A binder at this site on the SnoaL-like domain-containing protein from Pseudomonadota faces mixed chemistry: arginines and glutamates lie alongside nonpolar side chains and loop backbone, and any polar group taken out of water needs a new partner.

Target sequence: MTQNTQTTPTPDAVDQQTLDALLAKQACHDLVMRFVMCNDRRDPQGLAALFAEKGVLVRPNGETLVGPAAIAAAYAERPADRLTRRLVGNVLIEVTSATGAMGSSTVLLWSGSAQDVPGPFGRPAQGRQVMGEFEDTFVRTAQGWRIARREARFTFVREAQSTT

Starting minibinder, 66 residues: MEVKKIIPKELKNSTEYEITLKDGSIYKVLLPKGYKLAYLEDSKGLQHFFEVVDGKLEPIPISHLD

Folding the sequences together gives this model.
């Protein structure tokens, strides 16, 4: 009896494909969330580890960082007194293959200074308020999903006006 | 792309800055009096930000923004 190709997956194969796609979406979503958390926690090594070995980060000014070592070094340059917190939303992940995915997201960035005295509800927000956008590609590696490419842009920059 | 030089021109209600990038491209940015932030998008779509520091327009390093 010749065992030939099936044109229709078995029920178990369809269930596994569905599960794999859902897990891929969740893993890529987590990469988006972990990037902002590592950045706000001043963890440039953790941030860089989210990228594939040849992963690329393109900053809004065109600076292009290739590989985790370059990414970690660049993000270690943050001024020591700069405090940040990010909210990310509008996260859409599209799985494009068993090993590929794309994503987009929006980030709202608040900044402050470690030199400011905290009040009962926190530090004053100082400096620029930034809304930015990420366009991402992801790749599945032997070690799990990773960012293959992140392109970042600022969408809005708002500066608090001085009153006199 | 890094900034090569910035030349101000004072006007009545604004300052016009002529900004030369390292590749030789030149941009003019008008900053109304009282504003502290200037922005340009170059011909390649790359974003450049500047702030007024002690009366001079200075590039903002990207590590101060992202």
């Amino acid at each position: 009896m010749t065992q030939n190709t099936q044109t229709t997956p078995t029920p178990d194969a369809v269930d596994q494909q569905t599960l794999d796609a859902l897990l891929a979406k969740q893993a890529c979503h987590d990469l988006v969330m972990r990037f902002v958390m590592c950045n706000d926690r001043r963890d440039p090594q953790g941030l860089a580890a989210l990228f594939a070995e040849k992963g690329v980060l393109v900053r809004p000014n065109g600076e292009t960082l290739v590989g985790p070592a370059a990414i970690a070094a660049a993000y270690a340059e943050r001024p020591a007194d700069r405090l940040t917190r990010r909210l990310v939303g509008n996260v859409l992940i599209e799985v494009t293959s068993a090993t590929g995915a794309m994503g987009s997201s929006t980030v709202l960035l608040w900044s402050g200074s470690a030199q400011d005295v905290p009040g009962p509800f926190g530090r004053p927000a100082q400096g620029r308020q930034v809304m930015g956008e990420f366009e991402d590609t992801f790749v599945r590696t032997a070690q799990g999903w990773r960012i293959a490419r992140r392109e970042a842009r600022f969408t809005f920059v708002r500066e608090a006006q001085s009153t006199t | 792309m890094e900034v090569k030089k910035i030349i101000p021109k004072e006007l009545k209600n604004s300052t016009e800055y002529e900004i030369t990038l390292k590749d030789g491209s030149i941009y003019k940015v008008l900053l109304p009096k009282g504003y502290k932030l200037a922005y340009l998008e170059d011909s390649k779509g790359l974003q450049h930000f500047f702030e007024v520091v002690d009366g001079k327009l200075e590039p903002i390093p990207i590590s101060h923004l992202d």

All structures and outcomes here are computed, reflecting a model's assessment of the interface rather than measured binding. The starting binder meets the target through strands 4 and 5 and its C-terminal loop. Each design is made from the template, the best sequence up to that point.

## Design 1: D66E

The binder's terminal D66 forms a salt bridge with target R59, hydrogen bonds to target Y75, and reaches target R82 and R86 through its backbone. With glutamate, computed binding is essentially unchanged, and the template keeps aspartate. E66 makes the same contacts, suggesting room for a longer acid.

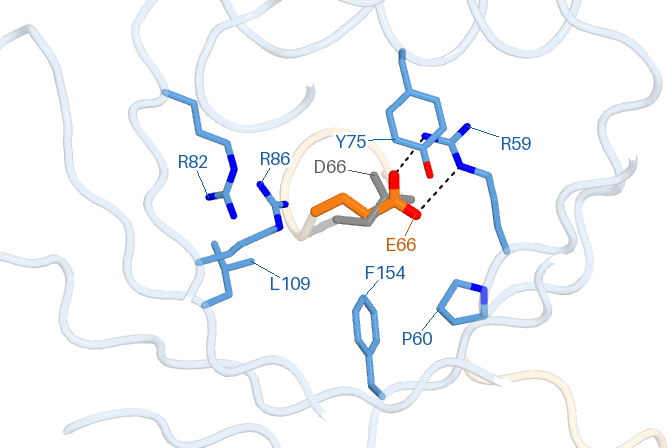
D66E, with the old side chain gray, the new one orange, and target residues including R59, Y75, R82 and R86 blue. The close-ups each come from a single predicted structure, whose polar contacts are dashed; the description keeps to bonds found in a majority of the models.

## Design 2: D66F

An aromatic ring replaces the same acid, the partner of target R59. The design ranks lower. The model cannot place it reliably, so blaming the lost charge is only an inference.

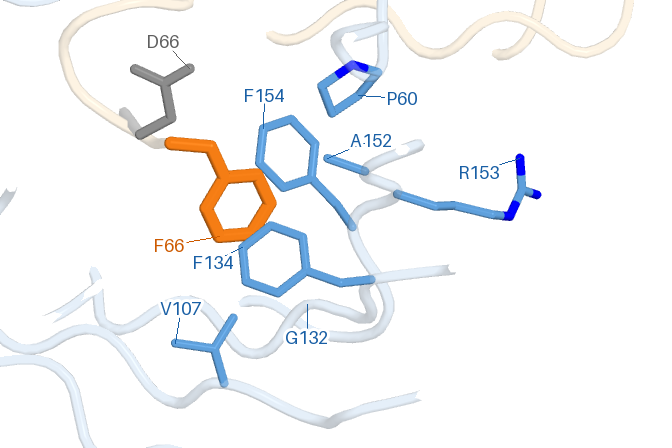
D66F with target P60, V107, F134 and F154.

## Design 3: E51R

This mutation reverses the charge of binder E51, which pairs with target R128 from strand 5. Computed binding goes down. The pose is uncertain, though repulsion between the two arginines is a plausible cause.

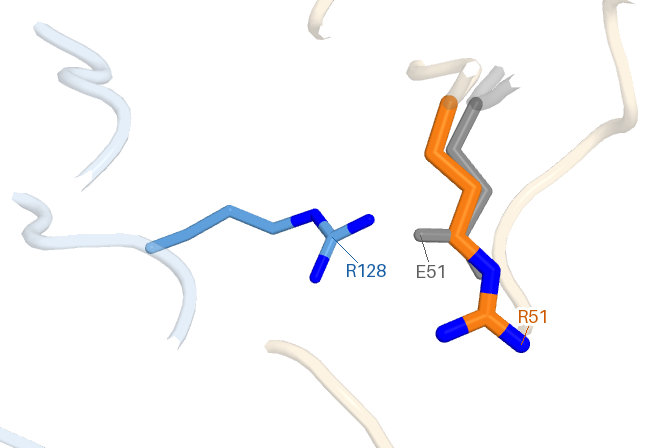
E51R beside target R128.

## Design 4: E41H

On strand 4, binder E41 forms a salt bridge with target R153. Histidine here gives a better predicted binder, which becomes the template. H41 has no lasting target contact, but binder Q47 moves its backbone hydrogen bond from target P60 to N61, and binder L46 gains target E63. Releasing the bridge may let strand 5 settle better against this loop.

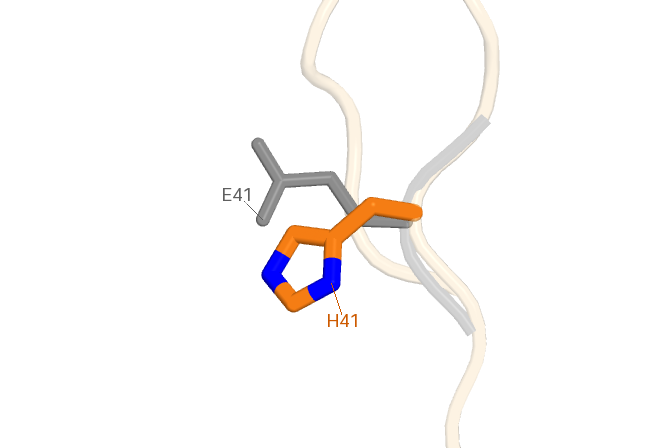
E41H, with the old binder laid onto the new pose and no target residue near enough to draw.

## Design 5: L37A

Binder L37, on strand 4, rests against target R128 and V157. Trimming it to alanine leaves the ranking about level, and the template stands. A37 makes no consistent contact, so the leucine's packing appears dispensable at this stage.

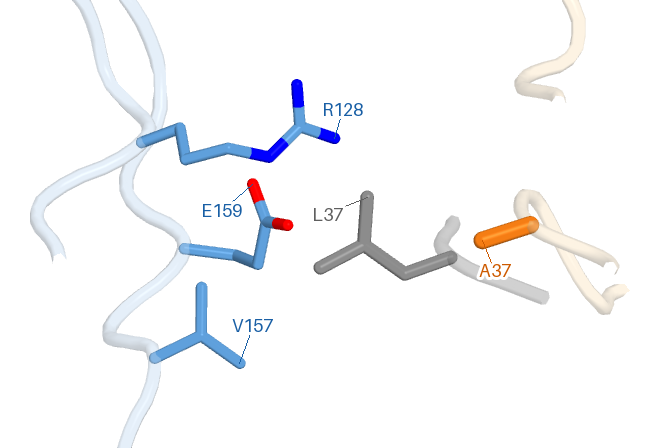
L37A with target R128, V157 and E159.

## Design 6: L46I and Q47I

On binder strand 5, L46 lies across target N61, G62 and E63, while Q47 touches target N61 and pairs with its backbone. With both changed to isoleucine, the modelled interface improves, and the pair is carried forward. Contacts persist, except that I46 leaves target N61. Beta-branched residues favor strands and may steady this one, but neither mutation can be credited alone.

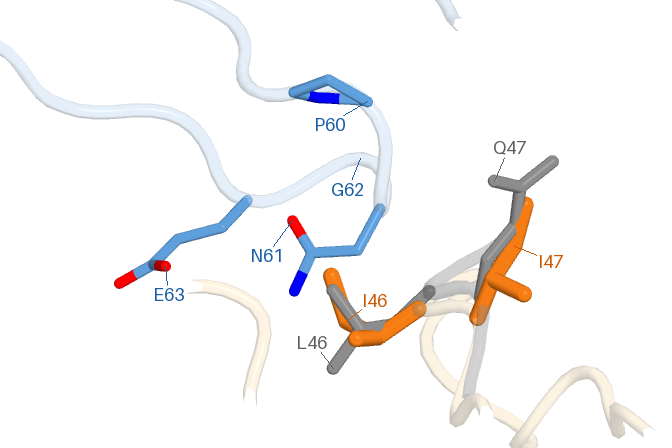
L46I and Q47I along target P60, N61, G62 and E63.

## Design 7: Y35R

Y35 sits in a binder loop without a regular partner on the target. The arginine design ranks higher and becomes the template. R35 forms a salt bridge with target E159, the likely source of the gain, and binder E51 adds packing against target R128.

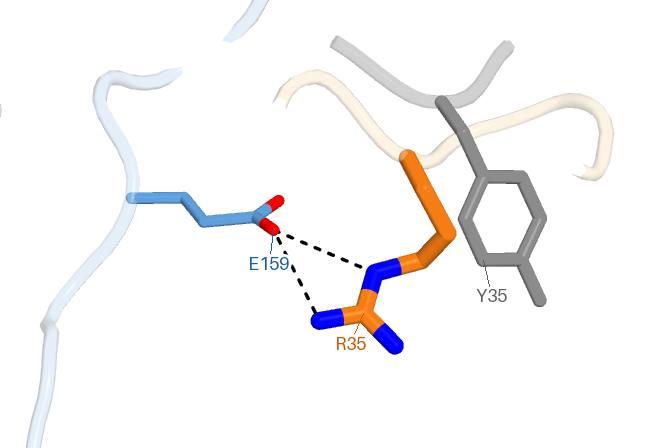
Y35R beside target E159.

## Design 8: I47L and D66Y

Binder I47 pairs with the backbone of target N61, and binder D66 now contacts target R59, P60, R82 and R86. Mutating both sends computed binding sharply down. L47 keeps its contacts, whereas Y66 trades the salt bridge for hydrogen bonds and wider packing that includes target F134 and A152. Loss of the acid is the likelier cause, though the pair does not isolate it.

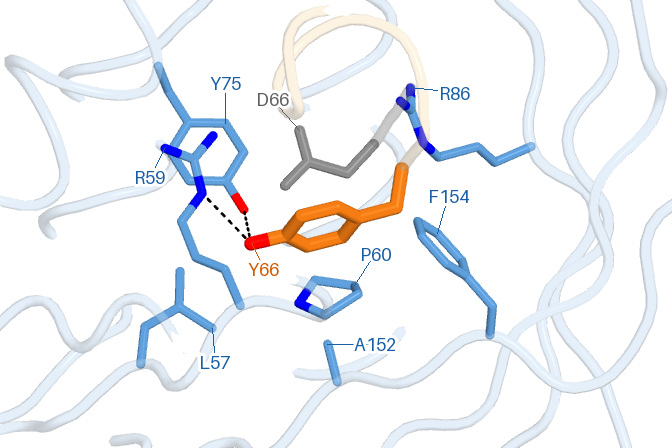
D66Y among target R59, P60, Y75, R86 and A152.

## Design 9: F49V

The ring of binder F49, on strand 5, lies against target N61 and F154. Valine makes a poorer predicted binder. V49 has no stable contact, and binder I62 loses target P60 and F154, suggesting that the ring supports a shared nonpolar patch.

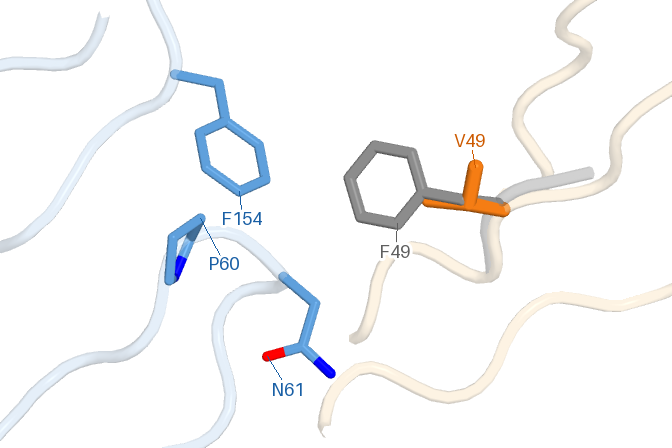
F49V with target P60, N61 and F154.

## Design 10: I47R

Arginine replaces binder I47, which touches target N61 and bonds to its backbone. The modelled interface deteriorates. R47 retains both interactions and adds a hydrogen bond to the backbone of target P60, so the contacts do not explain the decline.

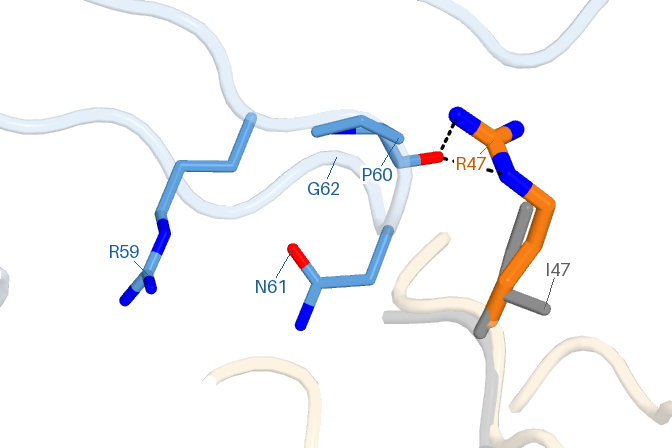
I47R near target R59, P60, N61 and G62.

## Design 11: H64Y

In the binder's terminal loop, H64 leans on target P79 while its backbone bonds to target R82. Tyrosine ranks about the same and is not kept. Y64 preserves both contacts, so either ring seems to suit the proline.

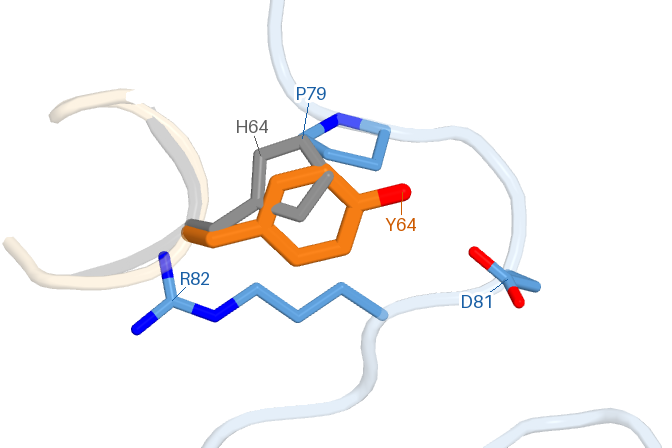
H64Y with target P79, D81 and R82.

## Design 12: S63N and L65Y

Binder S63 and L65 touch target E77 and F154 respectively, and both backbones bond to target R82. The double mutant ranks far lower. N63 bonds to the backbone of target E77, and Y65 to target R86 and R128, but binder positions 63, 65 and 66 all lose their bonds to target R82. That disruption probably outweighs the gains, with either mutation possibly responsible.

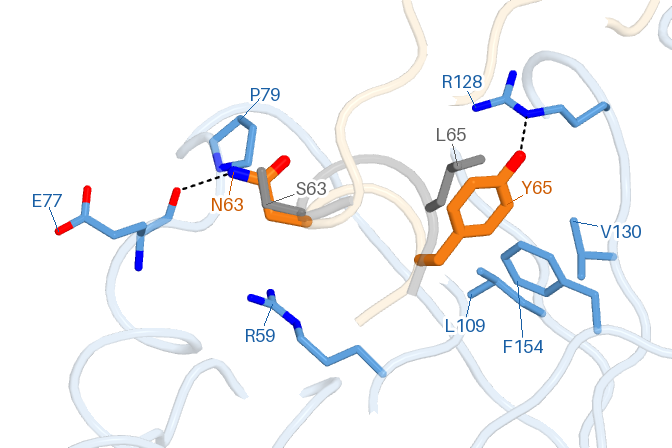
S63N and L65Y with target E77, R128, V130 and F154.

## Design 13: F49S

A small polar side chain replaces the binder ring that covers target N61 and F154. Computed binding goes down. Like valine, serine keeps no steady hold on the target, which points to lost ring packing as the common cause.

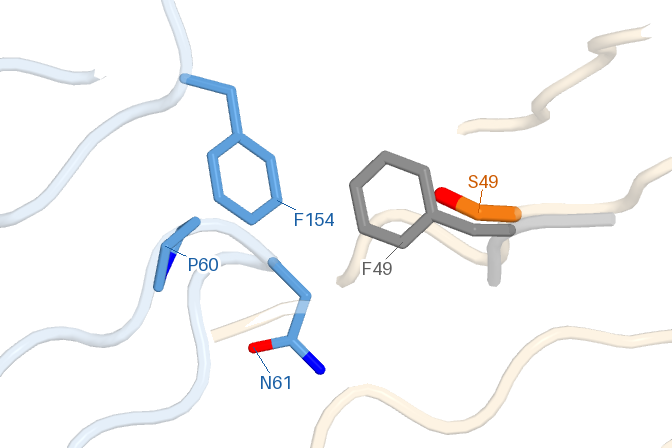
F49S with target P60, N61 and F154.

## Design 14: D66L

Leucine resembles binder D66 in shape but lacks the charge that pairs with target R59. The result is a much poorer predicted binder. L66 finds nonpolar company in target V107, L109, F134 and F154, but loses the salt bridge and the backbone bonds to target R82 and R86. Packing apparently cannot replace this polar network.

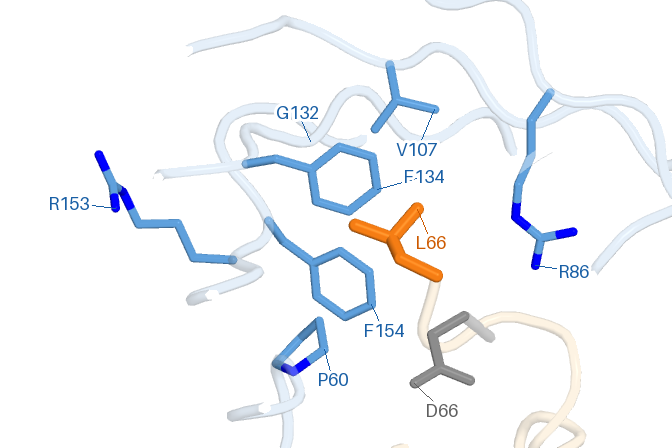
D66L among target P60, R86, V107, F134 and F154.

## Design 15: G34K

G34, in a binder loop, only grazes target E159. With lysine, the modelled interface holds steady, and the template is unchanged. K34 is just as peripheral and forms no salt bridge, so nearby opposite charge alone seems insufficient.

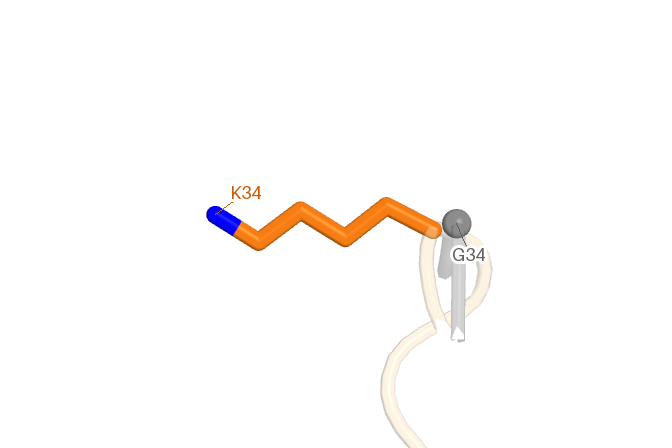
G34K, with no target residue close enough to show.

## Design 16: D66H

Histidine puts a polar ring where binder D66 engages target R59, P60, R82 and R86. This design ranks lower. H66 hydrogen bonds to target Y75 and keeps the backbone bond to R86, but loses target R59 and R82. Polarity without negative charge appears inadequate here.

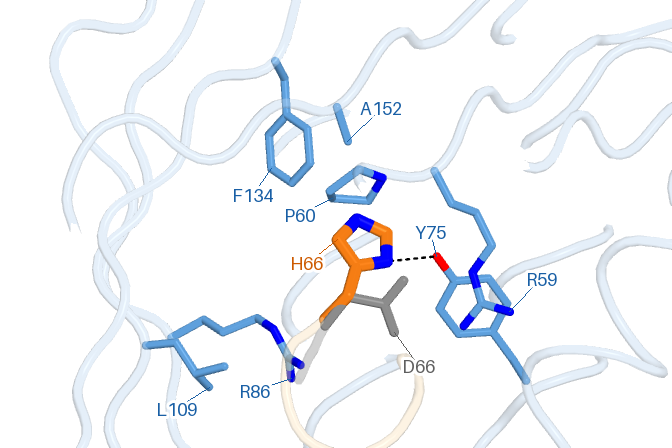
D66H with target R59, P60, Y75, R86 and A152.

## Design 17: I47L and E51W

On binder strand 5, I47 contacts target N61, and E51 forms the salt bridge with target R128. With leucine and tryptophan in their places, the modelled interface deteriorates badly. No dependable pose emerges. Losing the acid would fit the E51R result, but I47L, never tested alone, may also contribute.

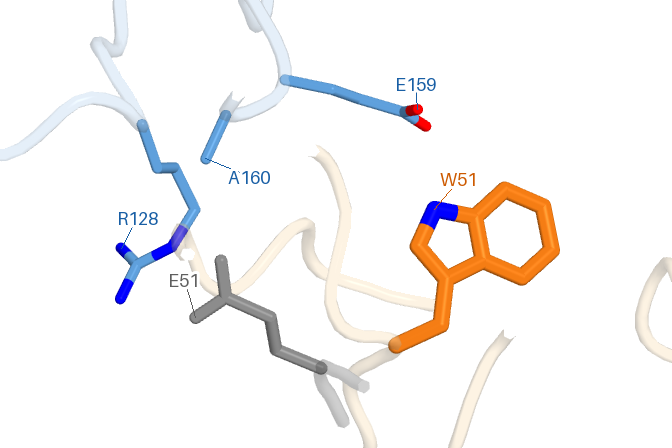
E51W laid onto the earlier design's pose, with target R128, E159 and A160.

## Design 18: H64Q and L65F

Binder H64 and L65 sit against target P79 and F154 respectively, each with a backbone bond to target R82. Computed binding falls steeply when both are mutated. Q64 keeps its contacts, but F65 packs more widely and switches its backbone bond to target R86. The pose shifts, and binder R35 loses target E159. Extra bulk at position 65 is a plausible cause, although H64Q cannot be excluded.

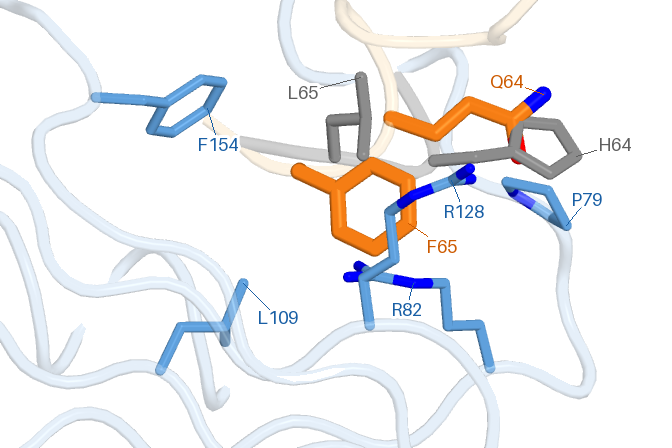
H64Q and L65F with target P79, R82, L109, R128 and F154.

## What the predictions favor

The best overall is design 7, which carries Y35R, E41H, L46I and Q47I. It ranks far above the start, and its interface is modelled with confidence.

Final sequence: MEVKKIIPKELKNSTEYEITLKDGSIYKVLLPKGRKLAYLHDSKGIIHFFEVVDGKLEPIPISHLD

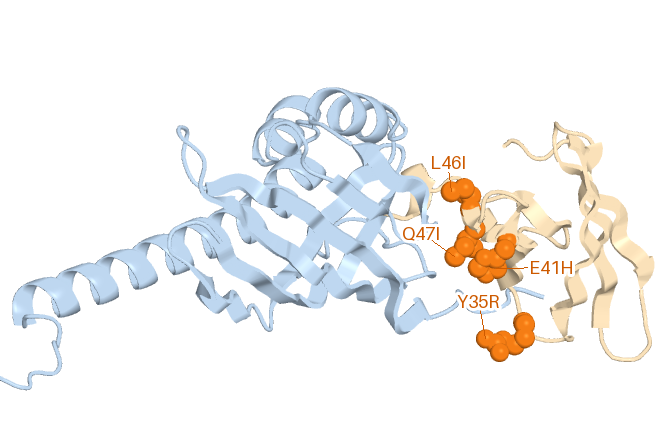
The whole final complex, with the target pale blue, the binder pale orange and side chains that differ from the start as orange spheres.

The predictions favor an acid at binder position 66, aspartate or glutamate, facing target R59, with the terminal loop's backbone bonded to target R82 and R86. They also favor glutamate at binder position 51 for target R128, arginine at 35 for target E159, and phenylalanine at 49 against target N61 and F154. Isoleucines at 46 and 47 together suit the strand beside target N61 to E63, and histidine is preferred to glutamate at 41 despite making no steady contact. Binder positions 34, 37 and 64 tolerate the single mutations tried.

The changes to avoid in the binder are removing the acid at 51 or 66, shrinking F49, and placing arginine at 47. Leucine is the safer choice at 65 and isoleucine at 47, although aromatics at 65 and leucine at 47 appear only in double mutants. In these models, extra packing does not make up for broken polar contacts with the target's arginines.